The target is a thiol:disulfide interchange protein from Pseudomonadota, and its sequence is: MRKILTSFLMLLFVSPVFAAPKFTQDVNYFALSKAQPTVTGNKIEVRELFWYGCPHCYRMEPLFEKWLSNKPANVEFIRTPAVLRNSWAFDARVYYTFKELNLVDKLHRPFFDSIHKERKRIRNAEQLADFAAEHGIDRQAVLDAFNSFSVDSNTRRARVLSENYETNGVPTVIIGGKYRSSAASAGSYVKLIEIIDFLVKKVASETK
The starting binder is a nanobody, numbered straight along the chain: EVQLVESGGGLVQAGGSLRLSCVASGITVAIDVMAWYRQPPGNERDWVATIYEDFIEYADSVKGRFTVSRDNAKNTLYLQMNSLEPEDTATYYCWDQEDDIWGQGTLVTVSS

In silico complex, binder last:
Amino acid sequence: MRKILTSFLMLLFVSPVFAAPKFTQDVNYFALSKAQPTVTGNKIEVRELFWYGCPHCYRMEPLFEKWLSNKPANVEFIRTPAVLRNSWAFDARVYYTFKELNLVDKLHRPFFDSIHKERKRIRNAEQLADFAAEHGIDRQAVLDAFNSFSVDSNTRRARVLSENYETNGVPTVIIGGKYRSSAASAGSYVKLIEIIDFLVKKVASETK
Amino acid sequence: EVQLVESGGGLVQAGGSLRLSCVASGITVAIDVMAWYRQPPGNERDWVATIYEDFIEYADSVKGRFTVSRDNAKNTLYLQMNSLEPEDTATYYCWDQEDDIWGQGTLVTVSS
């Protein structure tokens, strides 16, 4: 009499427990369909796409200022004015005028304030020169920069950059030329700052 | 052509309510930064409220009494004004920030 003992071996599948990521790709942030070149050498590029007329961008400014005051050493921050509609081109030209004159640190927040706090509408070069003169800036320097070939070229290029970064709203951030997020997809203004730090770490791990 | 046309103004007793409308053409109320302003007699225009997507902000003087809203299907911006005071007497304008277009205004008179 052969008794065949069939031992039923129950294979317990222990699935590896993956820590849930704080942010999910294709929900909170998105890979660009084509990675864009960066202009920041060995540093990880954090690029903000913004519009001076955007109330969300205005609300976001204090959080960016705080984040910048403690910016990681391996990060370079770049502002890019978005041109999603023709009407945004003037505000983009204002930004590049400030940049050409090295006045972004001095005038960026005051220009936002002029729109959202003071309820003023600066519409032309003379009005921009008046605004800048209130801050101790030479009027002719502003007029010359505003009308310069460099500012004109950069303003026209801003529309192409908005398209290449797949920007469909502002504020939008681009990390390392590879990942896109916004306040809406991140879930809040605070979460947009947190996702910047998350994506910086992600890009750093991908570049070694 | 871009056009904004306000309506709904009139004479109302203090404590009353009015609803203003701003019908837009040539722009899209749903995606533009839109605002209400008012101009009291003999004074400059004062900001009342701004709406942009889910962003809504009010002047302190109207907070809790005025509500801005829109109907995207009708391309129309609204201002609901409750608990009106004589100090609310003004010509009310809607404004499209992106194209810097103003309506012609609608007069609101609040009697004591």
């Amino acid at each position: 009499m052969r008794k065949i003992l069939t031992s039923f071996l129950m294979l317990l599948f222990v699935s590896p427990v993956f820590a849930a990521p704080k942010f999910t790709q294709d929900v909170n942030y998105f890979a660009l369909s084509k990675a864009q070149p960066t202009v920041t050498g060995n540093k990880i590029e954090v690029r903000e796409l913004f519009w001076y007329g955007c109330p969300h961008c205005y609300r976001m400014e204090p959080l960016f200022e705080k984040w910048l005051s403690n910016k990681p050493a391996n990060v370079e921050f770049i502002r890019t004015p978005a041109v999603l509609r023709n009407s945004w081109a003037f505000d983009a030209r204002v930004y590049y005028t400030f940049k050409e004159l090295n006045l972004v640190d001095k005038l960026h927040r005051p220009f936002f304030d002029s729109i959202h706090k003071e309820r003023k509408r600066i519409r032309n070069a003379e009005q921009l020169a008046d605004f800048a003169a209130e801050h101790g800036i030479d009027r002719q320097a502003v007029l010359d920069a505003f009308n310069s070939f460099s500012v004109d070229s950069n303003t026209r290029r801003a529309r192409v950059l908005s398209e290449n970064y797949e920007t469909n709203g502002v504020p939008t951030v681009i990390i390392g030329g590879k990942y896109r997020s916004s306040a809406a997809s991140a879930g809040s203004y605070v979460k947009l700052i947190e996702i910047i730090d998350f994506l910086v770490k992600k890009v750093a791990s991908e570049t070694k | 052509e871009v056009q904004l046309v306000e309506s709904g103004g009139g004479l109302v007793q203090a404590g009353g309510s009015l609803r203003l409308s701003c019908v837009a053409s040539g722009i899209t109320v749903a995606i533009d930064v839109m605002a209400w302003y008012r101009q009291p007699p003999g004074n400059e225009r004062d900001w009342v409220a701004t709406i942009y997507e889910d962003f809504i902000e009010y002047a302190d003087s109207v907070k809790g009494r005025f509500t801005v809203s829109r109907d995207n299907a009708k391309n129309t911006l609204y201002l609901q004004m409750n608990s009106l005071e004589p100090e609310d007497t003004a010509t009310y304008y809607c404004w499209d920030q992106e194209d810097d277009i103003w309506g012609q205004g609608t007069l609101v008179t609040v009697s004591s």
Every structure and every binding effect described here was computed; none was measured.

The first mutant carried three edits: valine 33 to phenylalanine (CDR1), phenylalanine 55 to lysine (CDR2) and aspartate 100 to tyrosine (CDR3). Val33 had lain against target Trp51, Phe55 had covered Pro55, His56 and Arg59, and Asp100 had formed a salt bridge with Arg123. The three edits together vs. the running best (predicted binding): a large advantage to the running best. No trustworthy pose came out, so there are no new contacts to describe. A likely factor is charge, since Lys55 would sit near target Arg59 and Tyr100 can't pair with Arg123 as an acid does.

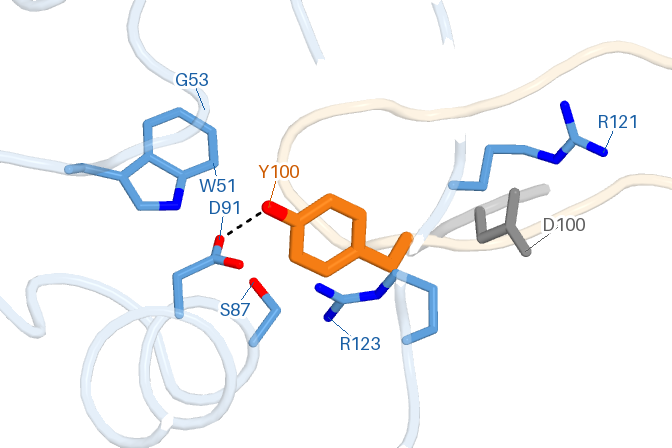
Close-up of aspartate 100 to tyrosine, with the old side chain in gray, the new one in orange and target residues including Arg121 and Arg123 in blue. Throughout, dashed lines are the polar contacts of just the one model drawn; some don't hold up in repeat predictions, and the text doesn't count them.

The next mutant combined aspartate 54 to glutamate (CDR2) with aspartate 99 to alanine and aspartate 100 to glutamate (both CDR3). Asp54 had hydrogen-bonded to target His56, Asp99 had only grazed Ser87, and Asp100 had held its salt bridge to Arg123. The sequence containing these edits was predicted to bind the target far more loosely. Its interface could not be modelled reliably. Two of the edits kept the acid and only lengthened it, so side-chain length may matter here, but the three effects can't be separated.

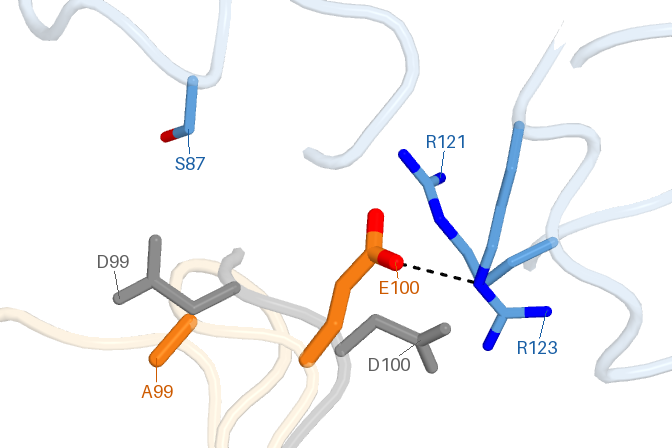
Close-up of aspartate 100 to glutamate and aspartate 99 to alanine, with target residues Ser87, Arg121 and Arg123.

Then came a single edit, glutamine 97 to tyrosine, in the middle of CDR3. The Gln97 side chain had made one hydrogen bond, to the backbone of target Gly53. Judged against the running best, glutamine 97 to tyrosine was predicted to confer improved binding to the target, and it was carried forward. Tyr97 now touched Trp51, Gly53, Asp91, Ile115 and Arg123, with hydrogen bonds to Asp91 and Arg123. The probable reason is that tyrosine brings a broad aromatic ring and a polar hydroxyl to a site that offers both kinds of partner.

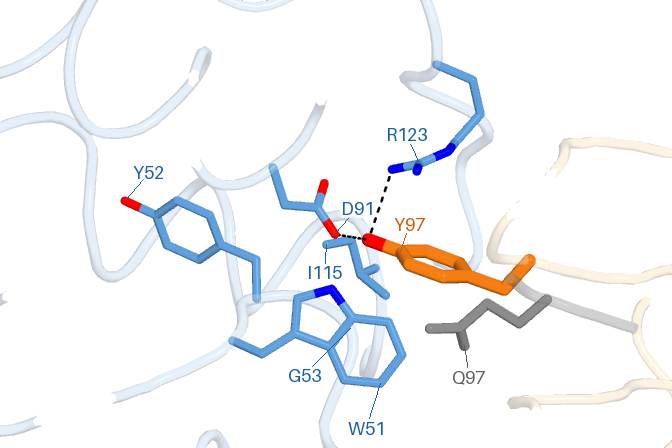
Close-up of glutamine 97 to tyrosine, with target residues including Trp51, Asp91, Ile115 and Arg123.

The following mutant had isoleucine 31 to leucine in CDR1. Ile31 had rested on target Arg85 and hydrogen-bonded to it through its own backbone. Isoleucine 31 to leucine vs. the running best (predicted binding): roughly a tie, so Ile31 stayed. Leu31 kept the backbone hydrogen bond. The two side chains are equally greasy and nearly the same size, which fits the small effect.

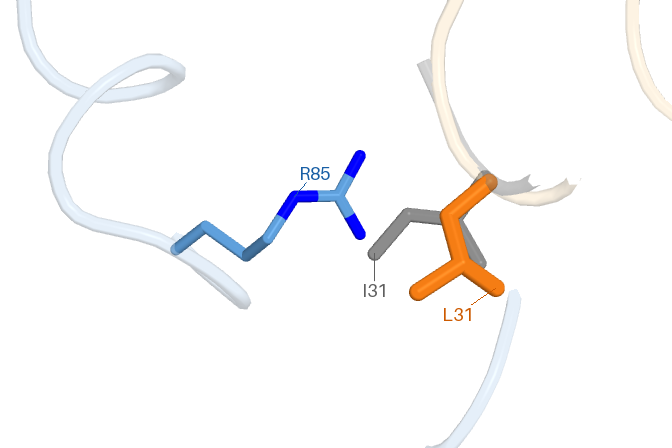
Close-up of isoleucine 31 to leucine, beside target Arg85.

Another triple mutant took isoleucine 31 to valine, tyrosine 97 to glutamate and aspartate 100 to methionine. Ile31 had been on Arg85, Tyr97 had its wide set of contacts, and Asp100 was by now in a salt bridge with target Arg121. The sequence containing these edits was predicted to bind the target much more loosely. Val31 lost steady contact with the target, and Met100 still touched Arg121 and Arg123 but without a charge. Glu97 gained a salt bridge to Arg121 yet gave up Asp91, Ile115 and Arg123. One new ion pair probably didn't make up for the lost aromatic surface.

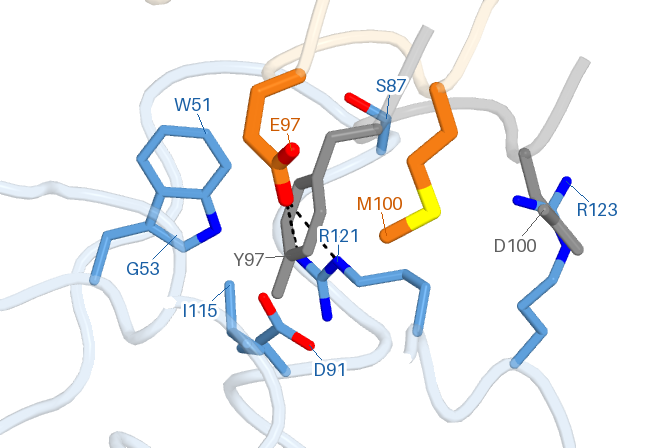
Close-up of tyrosine 97 to glutamate and aspartate 100 to methionine, with target residues including Asp91, Arg121 and Arg123.

The next mutant carried isoleucine 31 to glycine, tyrosine 52 to glycine and phenylalanine 55 to glutamate. Tyr52, in CDR2, had touched target Trp51, Pro55 and His56, next to the patch covered by Phe55. Judged against the running best, the trio was predicted to confer greatly diminished binding to the target. The modelled complex was too uncertain to read contacts from. Two glycines remove nearly all the side chain at their positions, so lost contact surface is a reasonable guess.

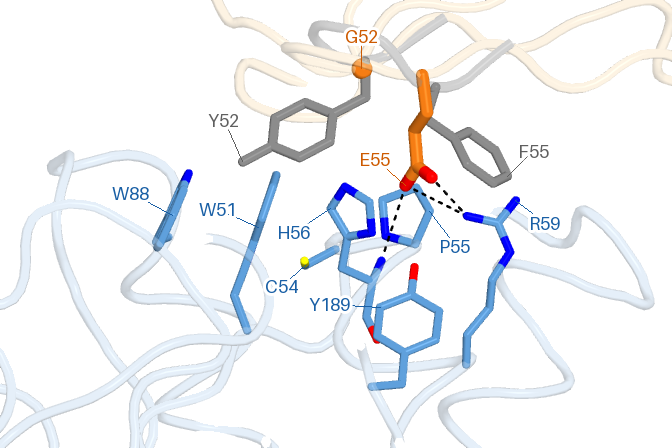
Close-up of phenylalanine 55 to glutamate and tyrosine 52 to glycine, with target residues including Trp51, Pro55, His56 and Arg59.

Three neighbouring CDR3 edits followed: tyrosine 97 to asparagine, aspartate 99 to glutamine and aspartate 100 to valine. Tyr97 and Asp100 had the contacts already described, and Asp99 still only brushed Ser87. The three edits vs. the running best (predicted binding): a large advantage to the running best. Asn97 kept just a hydrogen bond to target Arg121, Gln99 was as peripheral as Asp99, and Val100 touched Arg123 without a salt bridge. Asparagine is probably too small to cover what tyrosine covered.

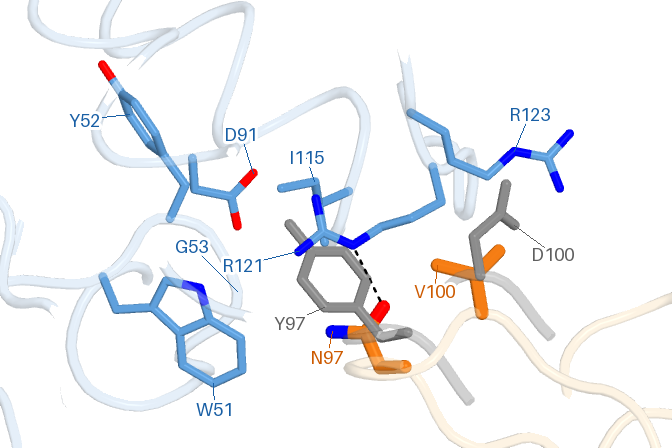
Close-up of tyrosine 97 to asparagine and aspartate 100 to valine, with target residues including Trp51, Asp91, Arg121 and Arg123.

The next mutant joined isoleucine 31 to histidine, phenylalanine 55 to isoleucine and aspartate 100 to glutamate. The old residues had met Arg85, the Pro55/His56/Arg59 patch, and Arg121 with Arg123, respectively. The sequence containing these edits was predicted to bind the target far more loosely. Yet His31 kept the backbone hydrogen bond to Arg85, Ile55 touched the same three residues as Phe55, and Glu100 formed a salt bridge with Arg123. Tyr97 lost its contact with Asp91 and its backbone hydrogen bond to Arg123, but those changes hardly explain so large a drop.

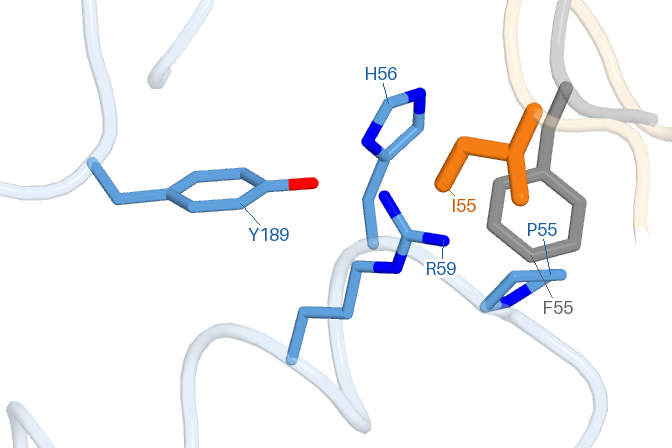
Close-up of phenylalanine 55 to isoleucine, with target residues Pro55, His56 and Arg59.

Then valine 33 to leucine, tyrosine 52 to aspartate and tyrosine 97 to isoleucine were made together. Val33 and both tyrosines had all met target Trp51. Judged against the running best, this set was predicted to confer diminished binding to the target. The nanobody also moved to a different place: Asp52 paired with Arg159, Ile97 met Arg157, and Leu33 sat at the edge of Arg159 and Val160. Losing two aromatic side chains may have weakened the hold on the original site.

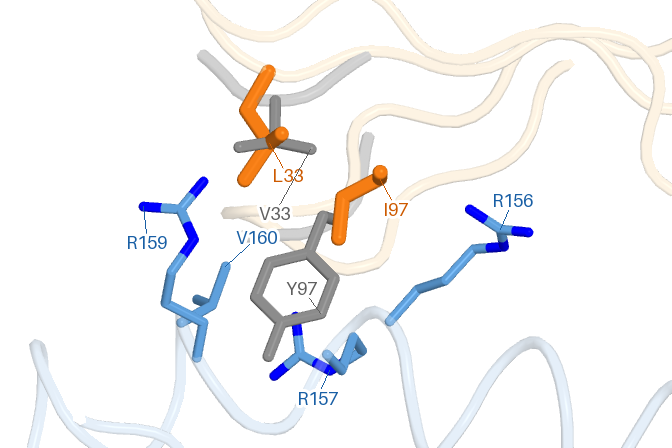
Close-up of tyrosine 97 to isoleucine and valine 33 to leucine, the old binder laid onto the new pose, with target residues including Arg157 and Arg159.

The next mutant carried isoleucine 31 to arginine, phenylalanine 55 to isoleucine and aspartate 99 to glutamate. Ile31 had been on Arg85, Phe55 on Pro55, His56 and Arg59, and Asp99 at the fringe by Ser87. The three edits vs. the running best (predicted binding): an advantage to the mutant, so all three were carried forward. Ile55 held the same patch, Glu99 stayed at the fringe, and the unedited Glu53 gained a hydrogen bond to His56. Arg31 sat close to Arg85, a like charge that should be unfavorable, so the contacts don't clearly account for the gain.

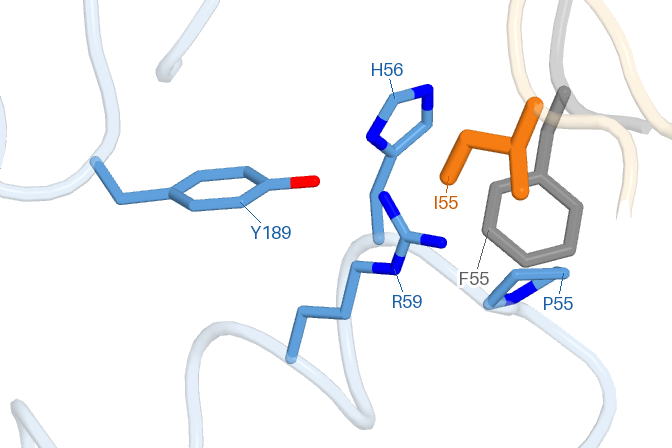
Close-up of phenylalanine 55 to isoleucine in this mutant, with target residues Pro55, His56 and Arg59.

Another mutant had aspartate 32 to glutamine (CDR1), tyrosine 52 to histidine and glutamate 98 to leucine (CDR3). Asp32 lay near target Arg85. Tyr52 touched Cys54, Pro55 and His56. Glu98 met Trp51, formed a salt bridge with Arg85 and hydrogen-bonded to Ser87 and Trp88. The sequence containing these edits was predicted to bind the target far more loosely. No dependable pose emerged. Both acids near Arg85 were gone, and leucine can't hydrogen-bond through its side chain, which may be part of the cause.

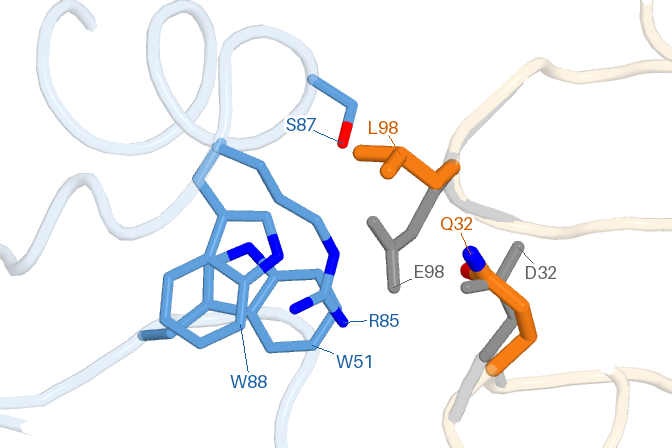
Close-up of glutamate 98 to leucine and aspartate 32 to glutamine, the mutant laid onto the earlier design's pose, with target residues Trp51, Arg85, Ser87 and Trp88.

A single edit came next, isoleucine 55 to phenylalanine, where Ile55 had covered Pro55, His56 and Arg59. Judged against the running best, it was predicted to confer essentially no change in binding to the target, and Ile55 stayed. Phe55 met the same three residues, while Glu53 lost its hydrogen bond to His56. Either hydrophobic side chain seems able to cover this patch.

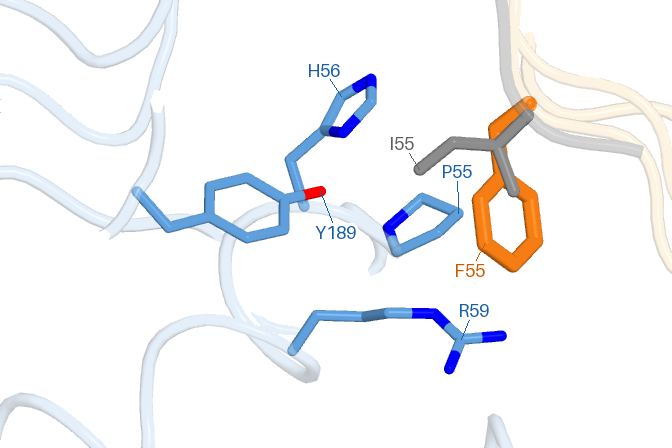
Close-up of isoleucine 55 to phenylalanine, with target residues Pro55, His56 and Arg59.

The following mutant combined valine 33 to arginine, tyrosine 52 to tryptophan and aspartate 100 to isoleucine. Val33 had been on Trp51, Tyr52 on Cys54, Pro55 and His56, and Asp100 against Arg123. The trio vs. the running best (predicted binding): a large advantage to the running best. The interface again couldn't be placed with confidence. Putting in a positive charge and removing a negative one suits an arginine-rich surface poorly, which may have contributed.

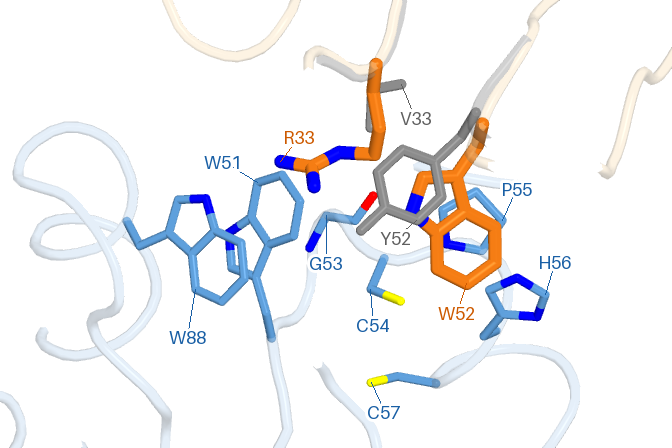
Close-up of tyrosine 52 to tryptophan and valine 33 to arginine, the mutant laid onto the earlier design's pose, with target residues including Trp51, Pro55 and His56.

Next came tyrosine 52 to phenylalanine, glutamate 57 to aspartate (CDR2) and tyrosine 97 to alanine. Tyr52 had its usual contacts, Glu57 made salt bridges with target Arg59 and Arg119, and Tyr97 touched Trp51, Gly53 and Ile115 and hydrogen-bonded to Asp91. The sequence containing these edits was predicted to bind the target much more loosely, and its pose was not reliable. Alanine strips away the ring and hydroxyl of Tyr97, perhaps the most damaging of the three, though nothing here isolates it.

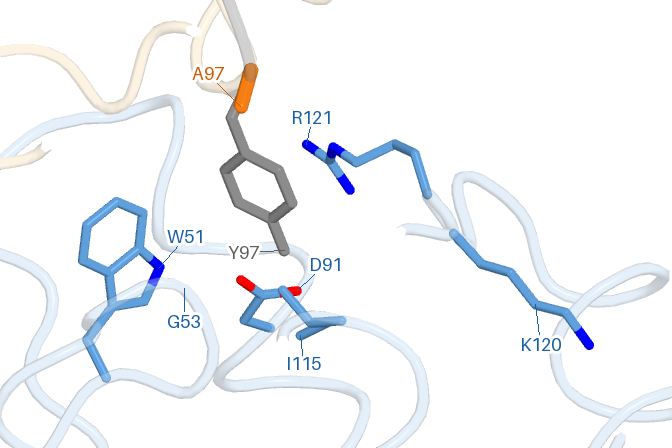
Close-up of tyrosine 97 to alanine, the mutant laid onto the earlier design's pose, with target residues including Trp51, Gly53, Asp91 and Ile115.

The next mutant held arginine 31 to leucine, isoleucine 55 to phenylalanine and glutamate 98 to asparagine. Arg31 had sat against like-charged Arg85, Ile55 on its usual patch, and Glu98 among Trp51, Arg85, Ser87 and Trp88. Judged against the running best, the set was predicted to confer improved binding to the target, and all three edits were carried forward. Leu31 still touched Arg85, Phe55 covered the same patch, and Asn98 kept Trp51 and a hydrogen bond to Ser87 but lost the salt bridge to Arg85. Relief of the Arg31/Arg85 repulsion may have helped; phenylalanine 55 alone had made no real difference.

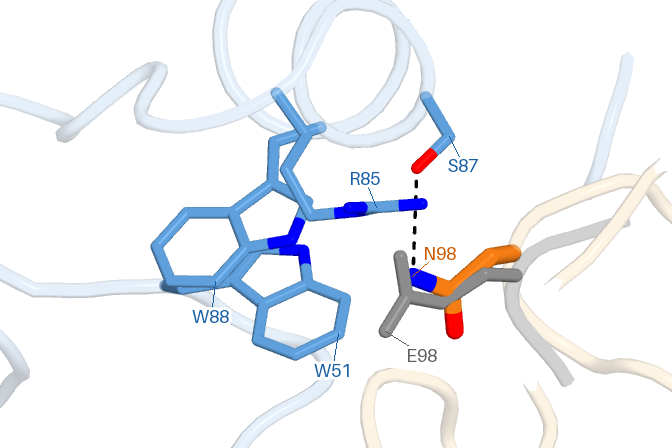
Close-up of glutamate 98 to asparagine, with target residues Trp51, Arg85, Ser87 and Trp88.

Then asparagine 98 to tryptophan was made alone, at the CDR3 position touching Trp51 and Ser87. Asparagine 98 to tryptophan vs. the running best (predicted binding): a large advantage to the running best. No credible pose was found. Tryptophan is far bulkier than asparagine and probably didn't fit there.

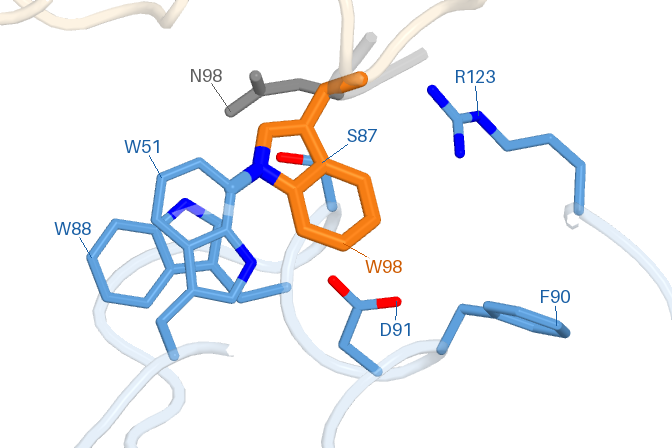
Close-up of asparagine 98 to tryptophan, with target residues including Trp51, Ser87 and Trp88.

So the overall best was the mutant with Leu31, Phe55 and Asn98, which also kept Tyr97 and Glu99. It differs from the start at positions 31, 97, 98 and 99, and was predicted to bind far better than the start: EVQLVESGGGLVQAGGSLRLSCVASGITVALDVMAWYRQPPGNERDWVATIYEDFIEYADSVKGRFTVSRDNAKNTLYLQMNSLEPEDTATYYCWDYNEDIWGQGTLVTVSS

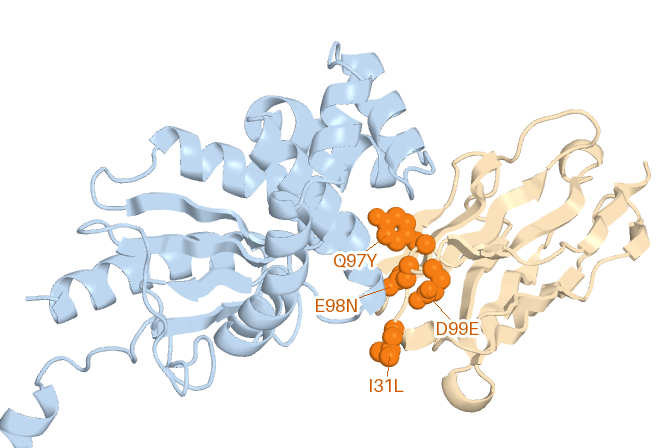
The whole final complex, with the target in pale blue, the binder in pale orange and the side chains that differ from the start as orange spheres.

What do the predictions favor against this target? Above all, a tyrosine at 97, the clearest single gain: it reaches Trp51, Gly53, Ile115, Asp91 and Arg123, and every mutant that replaced it (with Glu, Asn, Ile or Ala) fell back, though always alongside other edits. Position 98 wants something compact and polar beside Trp51 and Ser87. Asparagine served, tryptophan alone was very costly, and leucine failed in company. Position 55 wants a hydrophobic side chain over Pro55, His56 and Arg59; phenylalanine and isoleucine were interchangeable when tested alone, while lysine and glutamate appeared only in losing sets.

The target's arginines favor acids: Asp32 near Arg85, Glu57 at Arg119, and Asp100 at Arg121 and Arg123. Every set that replaced one of these did badly, even with glutamate at 100, so charge alone may not be enough there. Asp54, bonded to His56, is also best left alone. Val33 and Tyr52, around Trp51 and Pro55, never changed without a loss, but never changed alone either, so their own weight is uncertain. At 31, leucine matched isoleucine, and arginine is hard to judge because it arrived and left with other edits. The things to avoid are extra positive charge near the arginines, bulk at 98, and the loss of the aromatic ring at 97.